The target is an IS3/IS911 family transposase from Enterobacterales.

Target sequence: MGTPRFTPEFKEEAVRQITERGYSVTEVSERLGVSAHSLYKWLRAIKPDNSEQYARDLLEAKTEILKLRAQLKHTEGERDILKQAETGTRVEEVCRKMGISEATFYIYGLPPFCKY

Starting minibinder sequence: HHHRLVARLRRLLDRAGRRVVRGFDKLEAIDAKVAAKGGPSEDDLKEQTRLYNEAIAHLKNYFRIFRILAAAG

Here is the predicted structure of the unmutated complex.
Amino acid sequence: MGTPRFTPEFKEEAVRQITERGYSVTEVSERLGVSAHSLYKWLRAIKPDNSEQYARDLLEAKTEILKLRAQLKHTEGERDILKQAETGTRVEEVCRKMGISEATFYIYGLPPFCKY
Amino acid sequence: HHHRLVARLRRLLDRAGRRVVRGFDKLEAIDAKVAAKGGPSEDDLKEQTRLYNEAIAHLKNYFRIFRILAAAG
């Protein structure tokens, strides 16, 4: 036999933080001491099937974006060096900063971006 | 020593990069709108997902071009 852990009023307020005020499930989970599993369960109880699917897809997309943004930040550093070479910055200076020979620069432009 | 392919790929990479930036601006705007109204509606979730996937597509295209450029240079 179990005592109900959460009142309907508490559940409604927790859900309102997510659906109306835009806080993430993680933020509400930490703030209120409620598992993410419970919050997702309560969200399903108030919404038709399509909202649950959209929320799951959004979470996946947000996770992928974080990964790709980290890659982008690294790639932008290499792209900026390439643009300096195109704008007439001295070739010797670019090669020194990149750690490549001038011969490599003229044959290939710049080394693959995955190397330092 | 002039590489016409490399110059063309660099221009394509710049264009792809601008699409990535615009995609991020859209994500920032819709996330702010949703936060200001206290949470996403069903329609907001659908639109957020669409815009996030669009931004992912722009990023993947940018990286594809970058890898081609790296291989060519």

All structures were computed, as was each mutation's effect on binding; nothing was measured.

## Candidate 1: position 10

Mutating R to F at position 10, in the binder's first helix, sent computed binding sharply up. The arginine had only grazed target G109. The phenylalanine lay against target L82, K83 and E86, and the binder shifted so that its V6 also reached E86. The ring probably suited this patch because a leucine and the carbon stems of lysine and glutamate together offer a nonpolar surface. This design became the template, the basis for subsequent mutations.

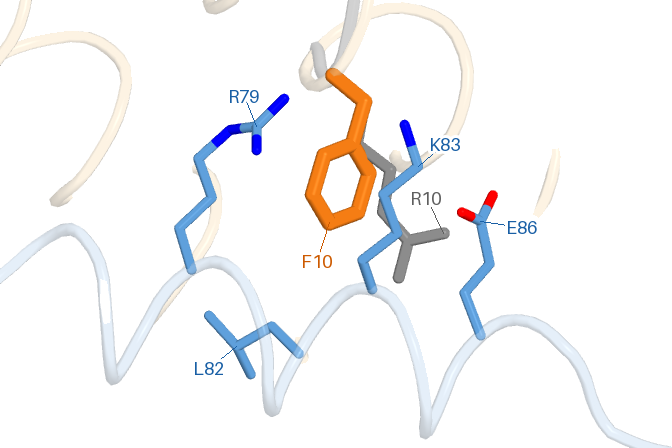
R to F at position 10 near target R79, L82, K83 and E86, with the old binder laid onto the new pose (old side chain gray, new one orange, target residues blue). Each close-up shows one of several predicted models, with close polar atoms joined by dashes; the text goes by what most predictions agree on, which may be fewer bonds.

## Candidate 2: position 59

With L to W at position 59, in the second helix, the modelled interface deteriorated severely. The leucine had rested against target L68, a typical nonpolar pairing between helices. The variant could not be placed reliably, so the tryptophan's contacts were unknown, but its double ring may have been too bulky for that space. The template kept its leucine.

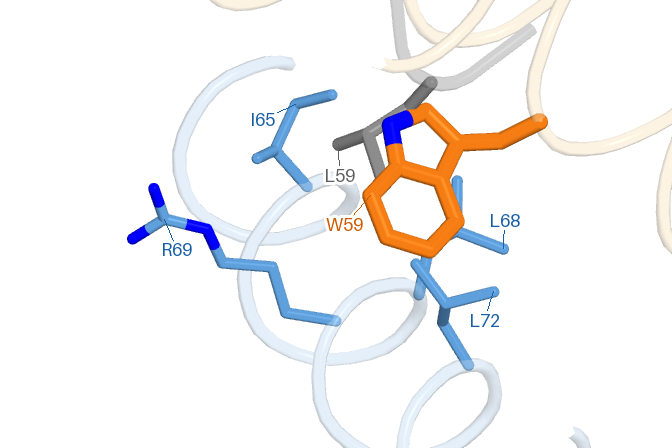
L to W at position 59, shown with target I65, L68, R69 and L72.

## Candidate 3: position 46

Computed binding stayed about level after K to W at position 46, early in the second helix. The lysine had touched only target Y54, whereas the tryptophan also reached H37 and Y40. As the pose shifted, binder E42 met target D49 and binder D43 formed a salt bridge with target R44. The broader footprint brought no clear predicted benefit, and the mutation was not kept.

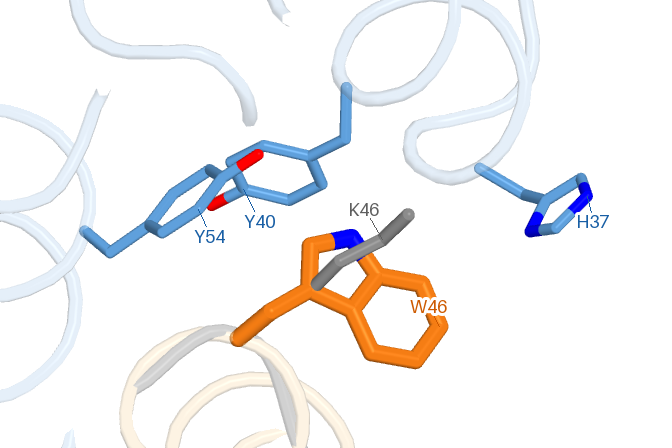
K to W at position 46 beside target H37, Y40 and Y54, with the old binder superposed on the new pose.

## Candidate 4: position 62

The candidate carrying Y to V at position 62 was far inferior by the score. This second-helix tyrosine had leaned on target L72, but the valine met target Y108 in an altered pose. Binder F10 left target L82 and K83 for M98, binder V6 lost target E86, and binder D14 picked up target I100 and a hydrogen bond to the S101 backbone. Valine was perhaps too short to hold the original arrangement. The template was unchanged.

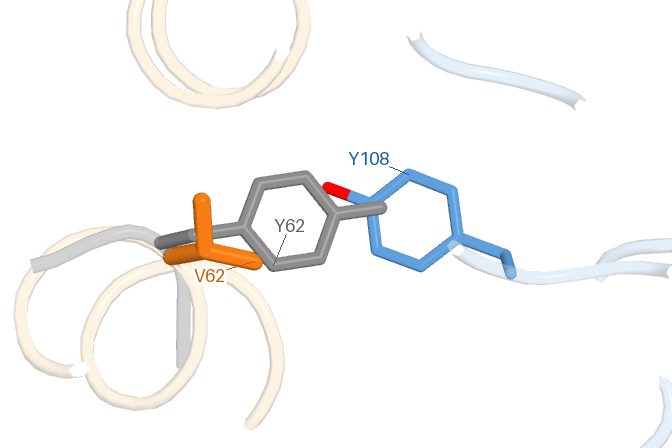
Y to V at position 62 with target Y108, the old binder overlaid on the new pose.

## Candidate 5: position 45

Computed binding went down with L to E at position 45, near the start of the second helix. The leucine had covered target S51 and A55, while the glutamate sat against A55 and L58. Binder K46 gained a hydrogen bond to target Y54, and binder T49 lost its bond to that residue's backbone. A carboxylate is costly to strip of water, which may have made it a poor partner for alanine and leucine. The mutation was dropped.

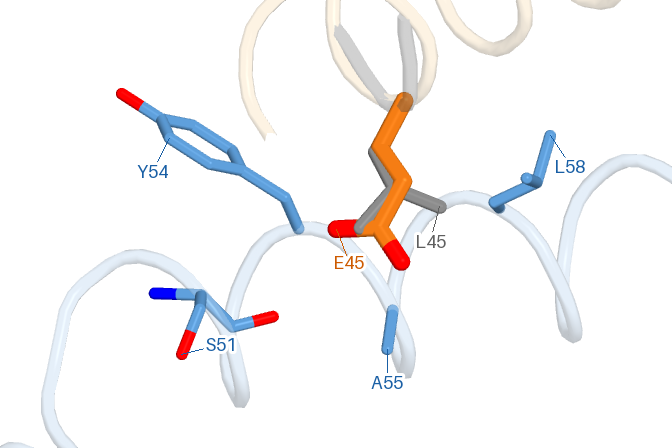
L to E at position 45 among target S51, Y54, A55 and L58, viewed in the new pose.

## Candidate 6: position 24

Changing F to G at position 24, in the first helix, left the modelled interface about as good as before. The ring had lain along target R69, which glycine scarcely reached. Elsewhere, binder F10 gained target R79 and binder L59 gained target L72. Either the ring contributed little or those contacts made up for its removal. The template retained F24.

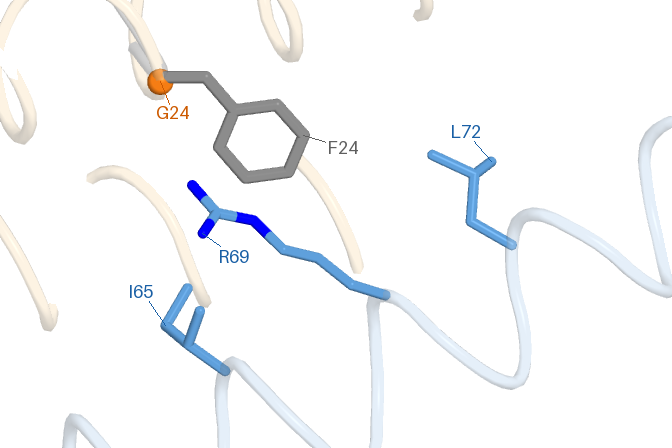
F to G at position 24, opposite target I65, R69 and L72.

## Candidate 7: positions 10 and 63

Together, F to Q at position 10 and F to I at position 63 were inferior by the score. The glutamine found no stable partner, giving up target L82, K83 and E86. On the second helix, the isoleucine held target L68 and L72 but lost Q71 and T75. The binder moved, its V6 and L13 leaving target E86 and R79, while its F24 reached target I65 and its K60 met target L68 and formed a salt bridge with E64. Both mutations removed an aromatic ring from the interface, so either could have been responsible. Neither was kept.

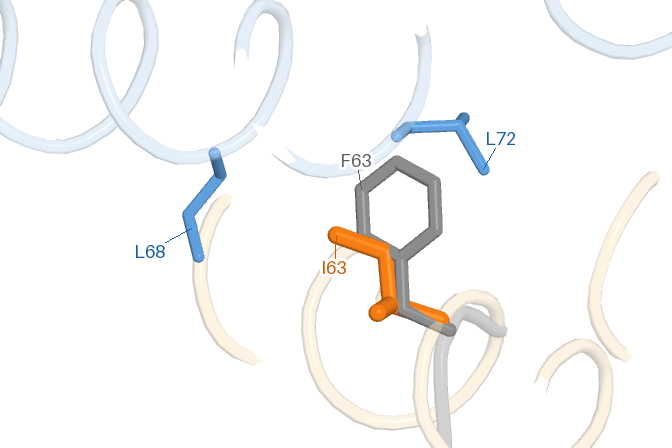
F to I at position 63 against target L68 and L72, viewed in the new pose.

## Candidate 8: positions 6 and 55

The modelled interface deteriorated when V to H at position 6 was paired with A to Y at position 55. In the middle of the second helix, the tyrosine made fuller contact with target I65 than alanine had, and binder K60 engaged target E64 and L68. In the shifted pose, however, the first-helix histidine lost the valine's contact with target E86, and binder F10 came away from target L82, K83 and E86. Those losses plausibly outweighed the gains, though they could not be assigned to one mutation. The template stood.

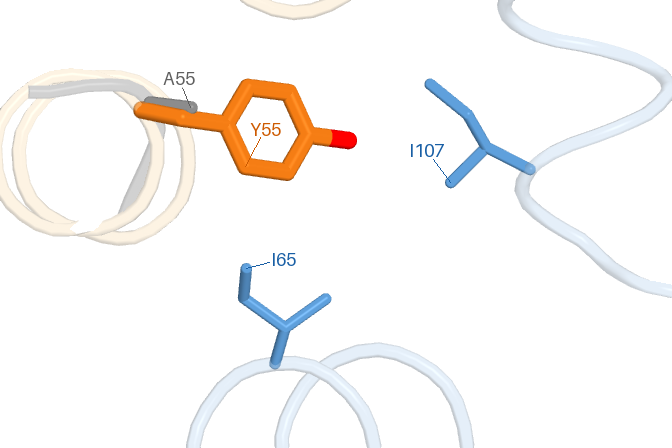
A to Y at position 55 with target I65 and I107, the old binder superposed on the new pose.

## Candidate 9: position 69

After L to K at position 69, late in the second helix, computed binding went down steeply. The leucine had only brushed target L82, and the lysine made equally light contact with target E78 and M98. The pose changed, separating binder V6 and L13 from target E86 and R79 while binder K60 formed a salt bridge with target E64. The local contacts did not explain so large a drop; the leucine may have helped hold the binder's own helices together. It stayed in the template.

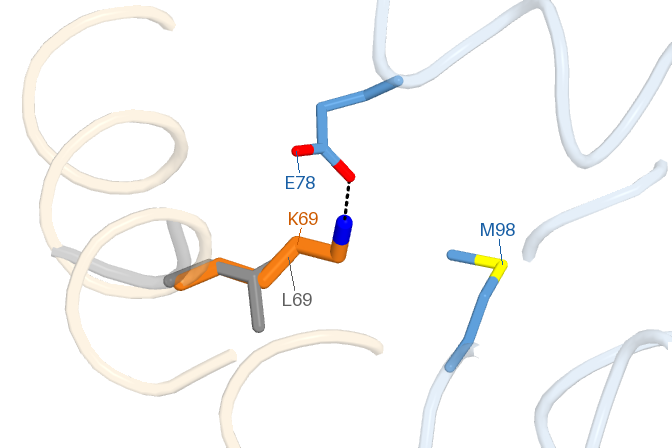
L to K at position 69 near target E78 and M98, viewed in the new pose.

## Candidate 10: positions 56 and 63

Combining I to V at position 56 with F to H at position 63 gave a design inferior by the score. Both second-helix positions lost target L68. The valine still touched target A61, E64 and I65, but the histidine retained only L72. The binder shifted, its F10 trading target L82 and K83 for M98 and I100, its V6 losing target E86, and its D14 hydrogen bonding to target T104. Thinner nonpolar cover around target L68 was a plausible cause, and the pair was discarded.

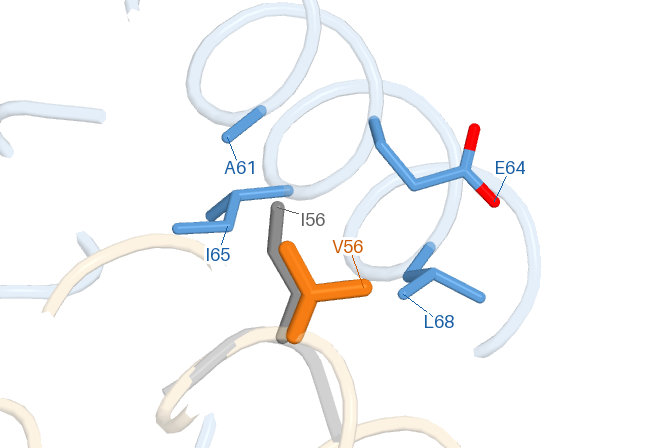
I to V at position 56 facing target A61, E64, I65 and L68, viewed in the new pose.

## Candidate 11: position 45

The modelled interface deteriorated greatly with L to H at position 45. Where leucine had fitted against target S51 and A55, histidine only skimmed Y54, A55 and L58 from a displaced pose. Taken with the glutamate result, this suggested that the site preferred a nonpolar, aliphatic side chain to a polar one. Leucine was again retained.

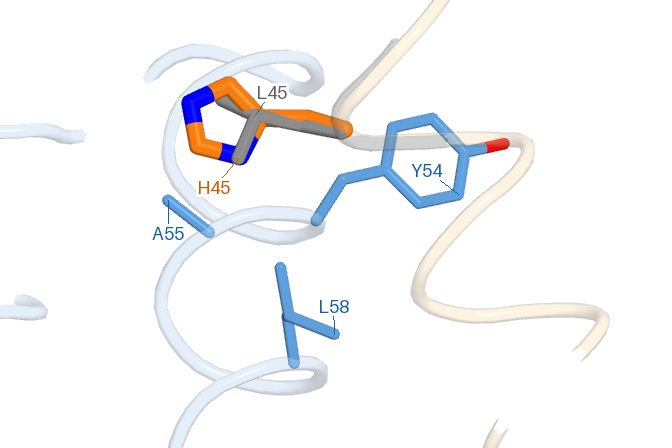
L to H at position 45 beside target Y54, A55 and L58, the old binder overlaid on the new pose.

## Candidate 12: position 73

Computed binding went up with G to A at position 73, the binder's C-terminal residue. The glycine had no persistent contact, and the alanine just reached target L82. Binder L59 gained target L72, while binder F10 lost target E86. These small changes did not readily account for the result, although alanine, being less flexible than glycine, may have steadied the tail beyond the second helix. This candidate became the template, carrying F10 and A73.

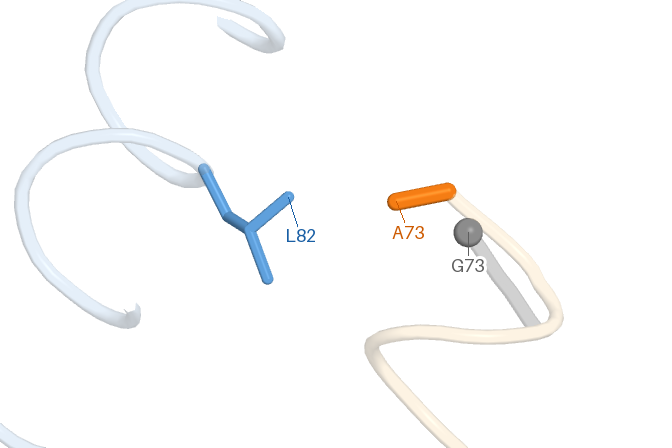
G to A at position 73, next to target L82.

## Candidate 13: positions 52 and 66

The pairing of Y to E at position 52 and F to V at position 66 was far inferior to the new template by the score. From the second helix, the tyrosine had nestled among target L58, A61, K62 and I65, and the phenylalanine among T75, E78, R79 and L82. No dependable pose emerged for the variant. Replacing one ring with a charge and the other with a short branch probably weakened two supports at once, but their shares could not be separated. Both mutations were dropped.

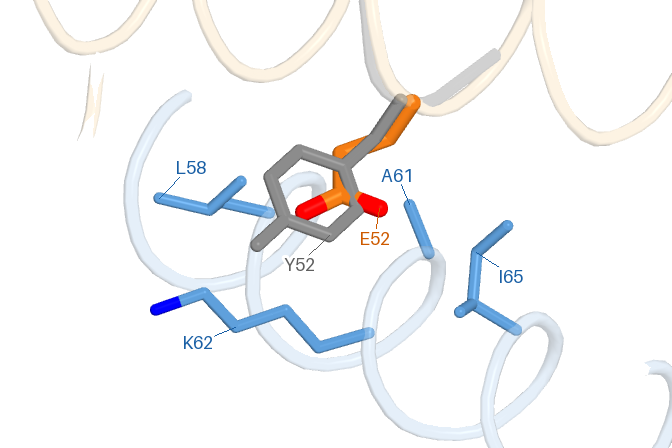
Y to E at position 52 with target L58, A61, K62 and I65, the variant laid onto the template's pose.

## Candidate 14: positions 42 and 52

Computed binding went far down with E to V at position 42 and Y to W at position 52. The glutamate, at the start of the second helix, had touched target D49 and Y54 and hydrogen bonded to the N50 backbone. Valine would remove the charge repulsion with target D49, but its side chain cannot form hydrogen bonds. Tryptophan, meanwhile, may have overfilled the tyrosine's place between target L58 and I65. The variant's placement was too uncertain to distinguish these possibilities, and the template stood.

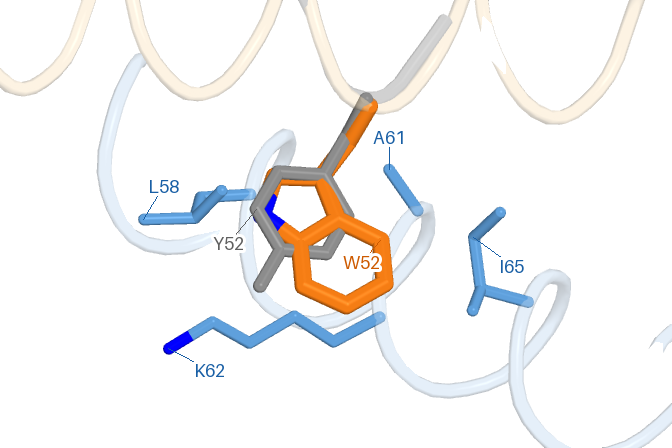
Y to W at position 52 amid target L58, A61, K62 and I65, the variant superposed on the template's pose.

## Candidate 15: positions 6 and 63

With V to M at position 6 and F to Y at position 63, the modelled interface deteriorated. Methionine preserved the contact with target E86. Tyrosine stayed against target L68, Q71 and T75 and hydrogen bonded to the backbones of L68 and L72. Binder V21 reached target F113, and binder F24 and D25 engaged target Y116, but binder I56 lost target L68. Burying a hydroxyl might have cost more than its bonds returned, though the methionine could also have been responsible. Neither mutation was carried forward.

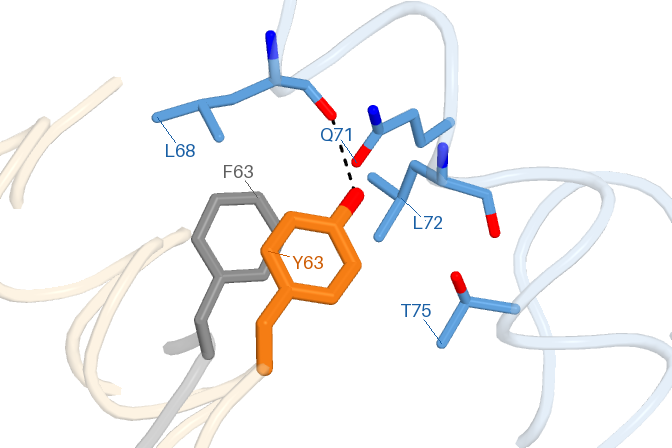
F to Y at position 63 against target L68, Q71, L72 and T75.

## Candidate 16: positions 21 and 49

The candidate with V to Y at position 21 and T to G at position 49 was superior by the score. The first-helix valine had made no lasting contact, whereas tyrosine laid its ring on target L72 and hydrogen bonded to E76. On the second helix, glycine gave up the threonine's contact with target D57 and its bond to the Y54 backbone, and only grazed L58. The tyrosine's contacts offered a plausible explanation, but neither mutation was tested alone. Both were kept.

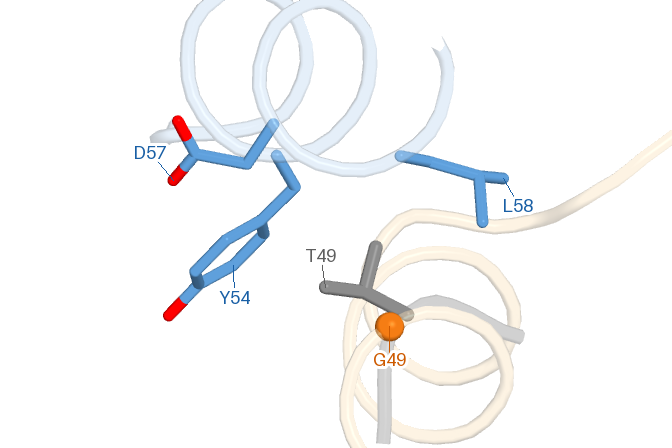
T to G at position 49 near target Y54, D57 and L58.

## The best design

Candidate 16 ranked highest, with computed binding far above the start and a confidently predicted interface. It carried R to F at position 10, V to Y at position 21, T to G at position 49 and G to A at position 73.

Final sequence: HHHRLVARLFRLLDRAGRRVYRGFDKLEAIDAKVAAKGGPSEDDLKEQGRLYNEAIAHLKNYFRIFRILAAAA

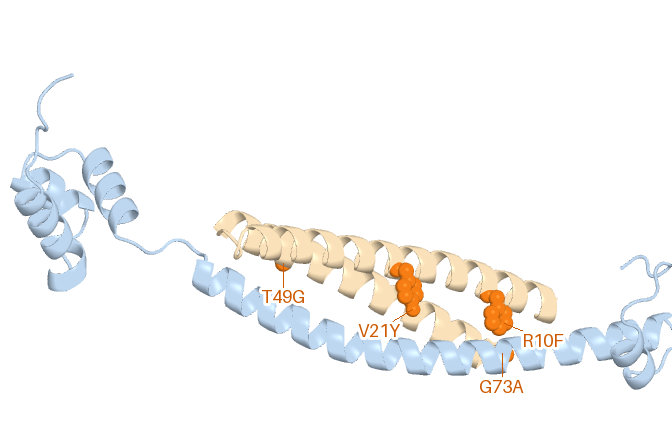
The whole final complex, with the target pale blue, the binder pale orange and the side chains that differ from the start as orange spheres.

## What this target wants

The predictions favored a largely nonpolar binder face running along the target's helical stretch from S51 to E86. The binder's second helix supplied most of it: aliphatic L45 against target S51 and A55, aromatic Y52 between target L58 and I65, and aliphatic I56 and L59 around target L68. Farther along, the rings of binder Y62, F63 and F66 covered the target from L68 to L82. The evidence for binder positions 52, 56, 63 and 66 came only from paired mutations.

On the first helix, the clearest preference was for phenylalanine at position 10, against target L82 and its charged neighbors. The predictions also favored alanine over glycine at the binder's end, and tyrosine at position 21 together with glycine at 49. Binder positions 24 and 46 each tolerated a drastic substitution.

The mutations to avoid, by these predictions, were polar or charged replacements for binder L45 and L69, extra bulk at position 59, and a short side chain at 62. Added contacts alone did not ensure better computed binding, and poses that pulled binder F10 away from target L82 and K83 were consistently disfavored.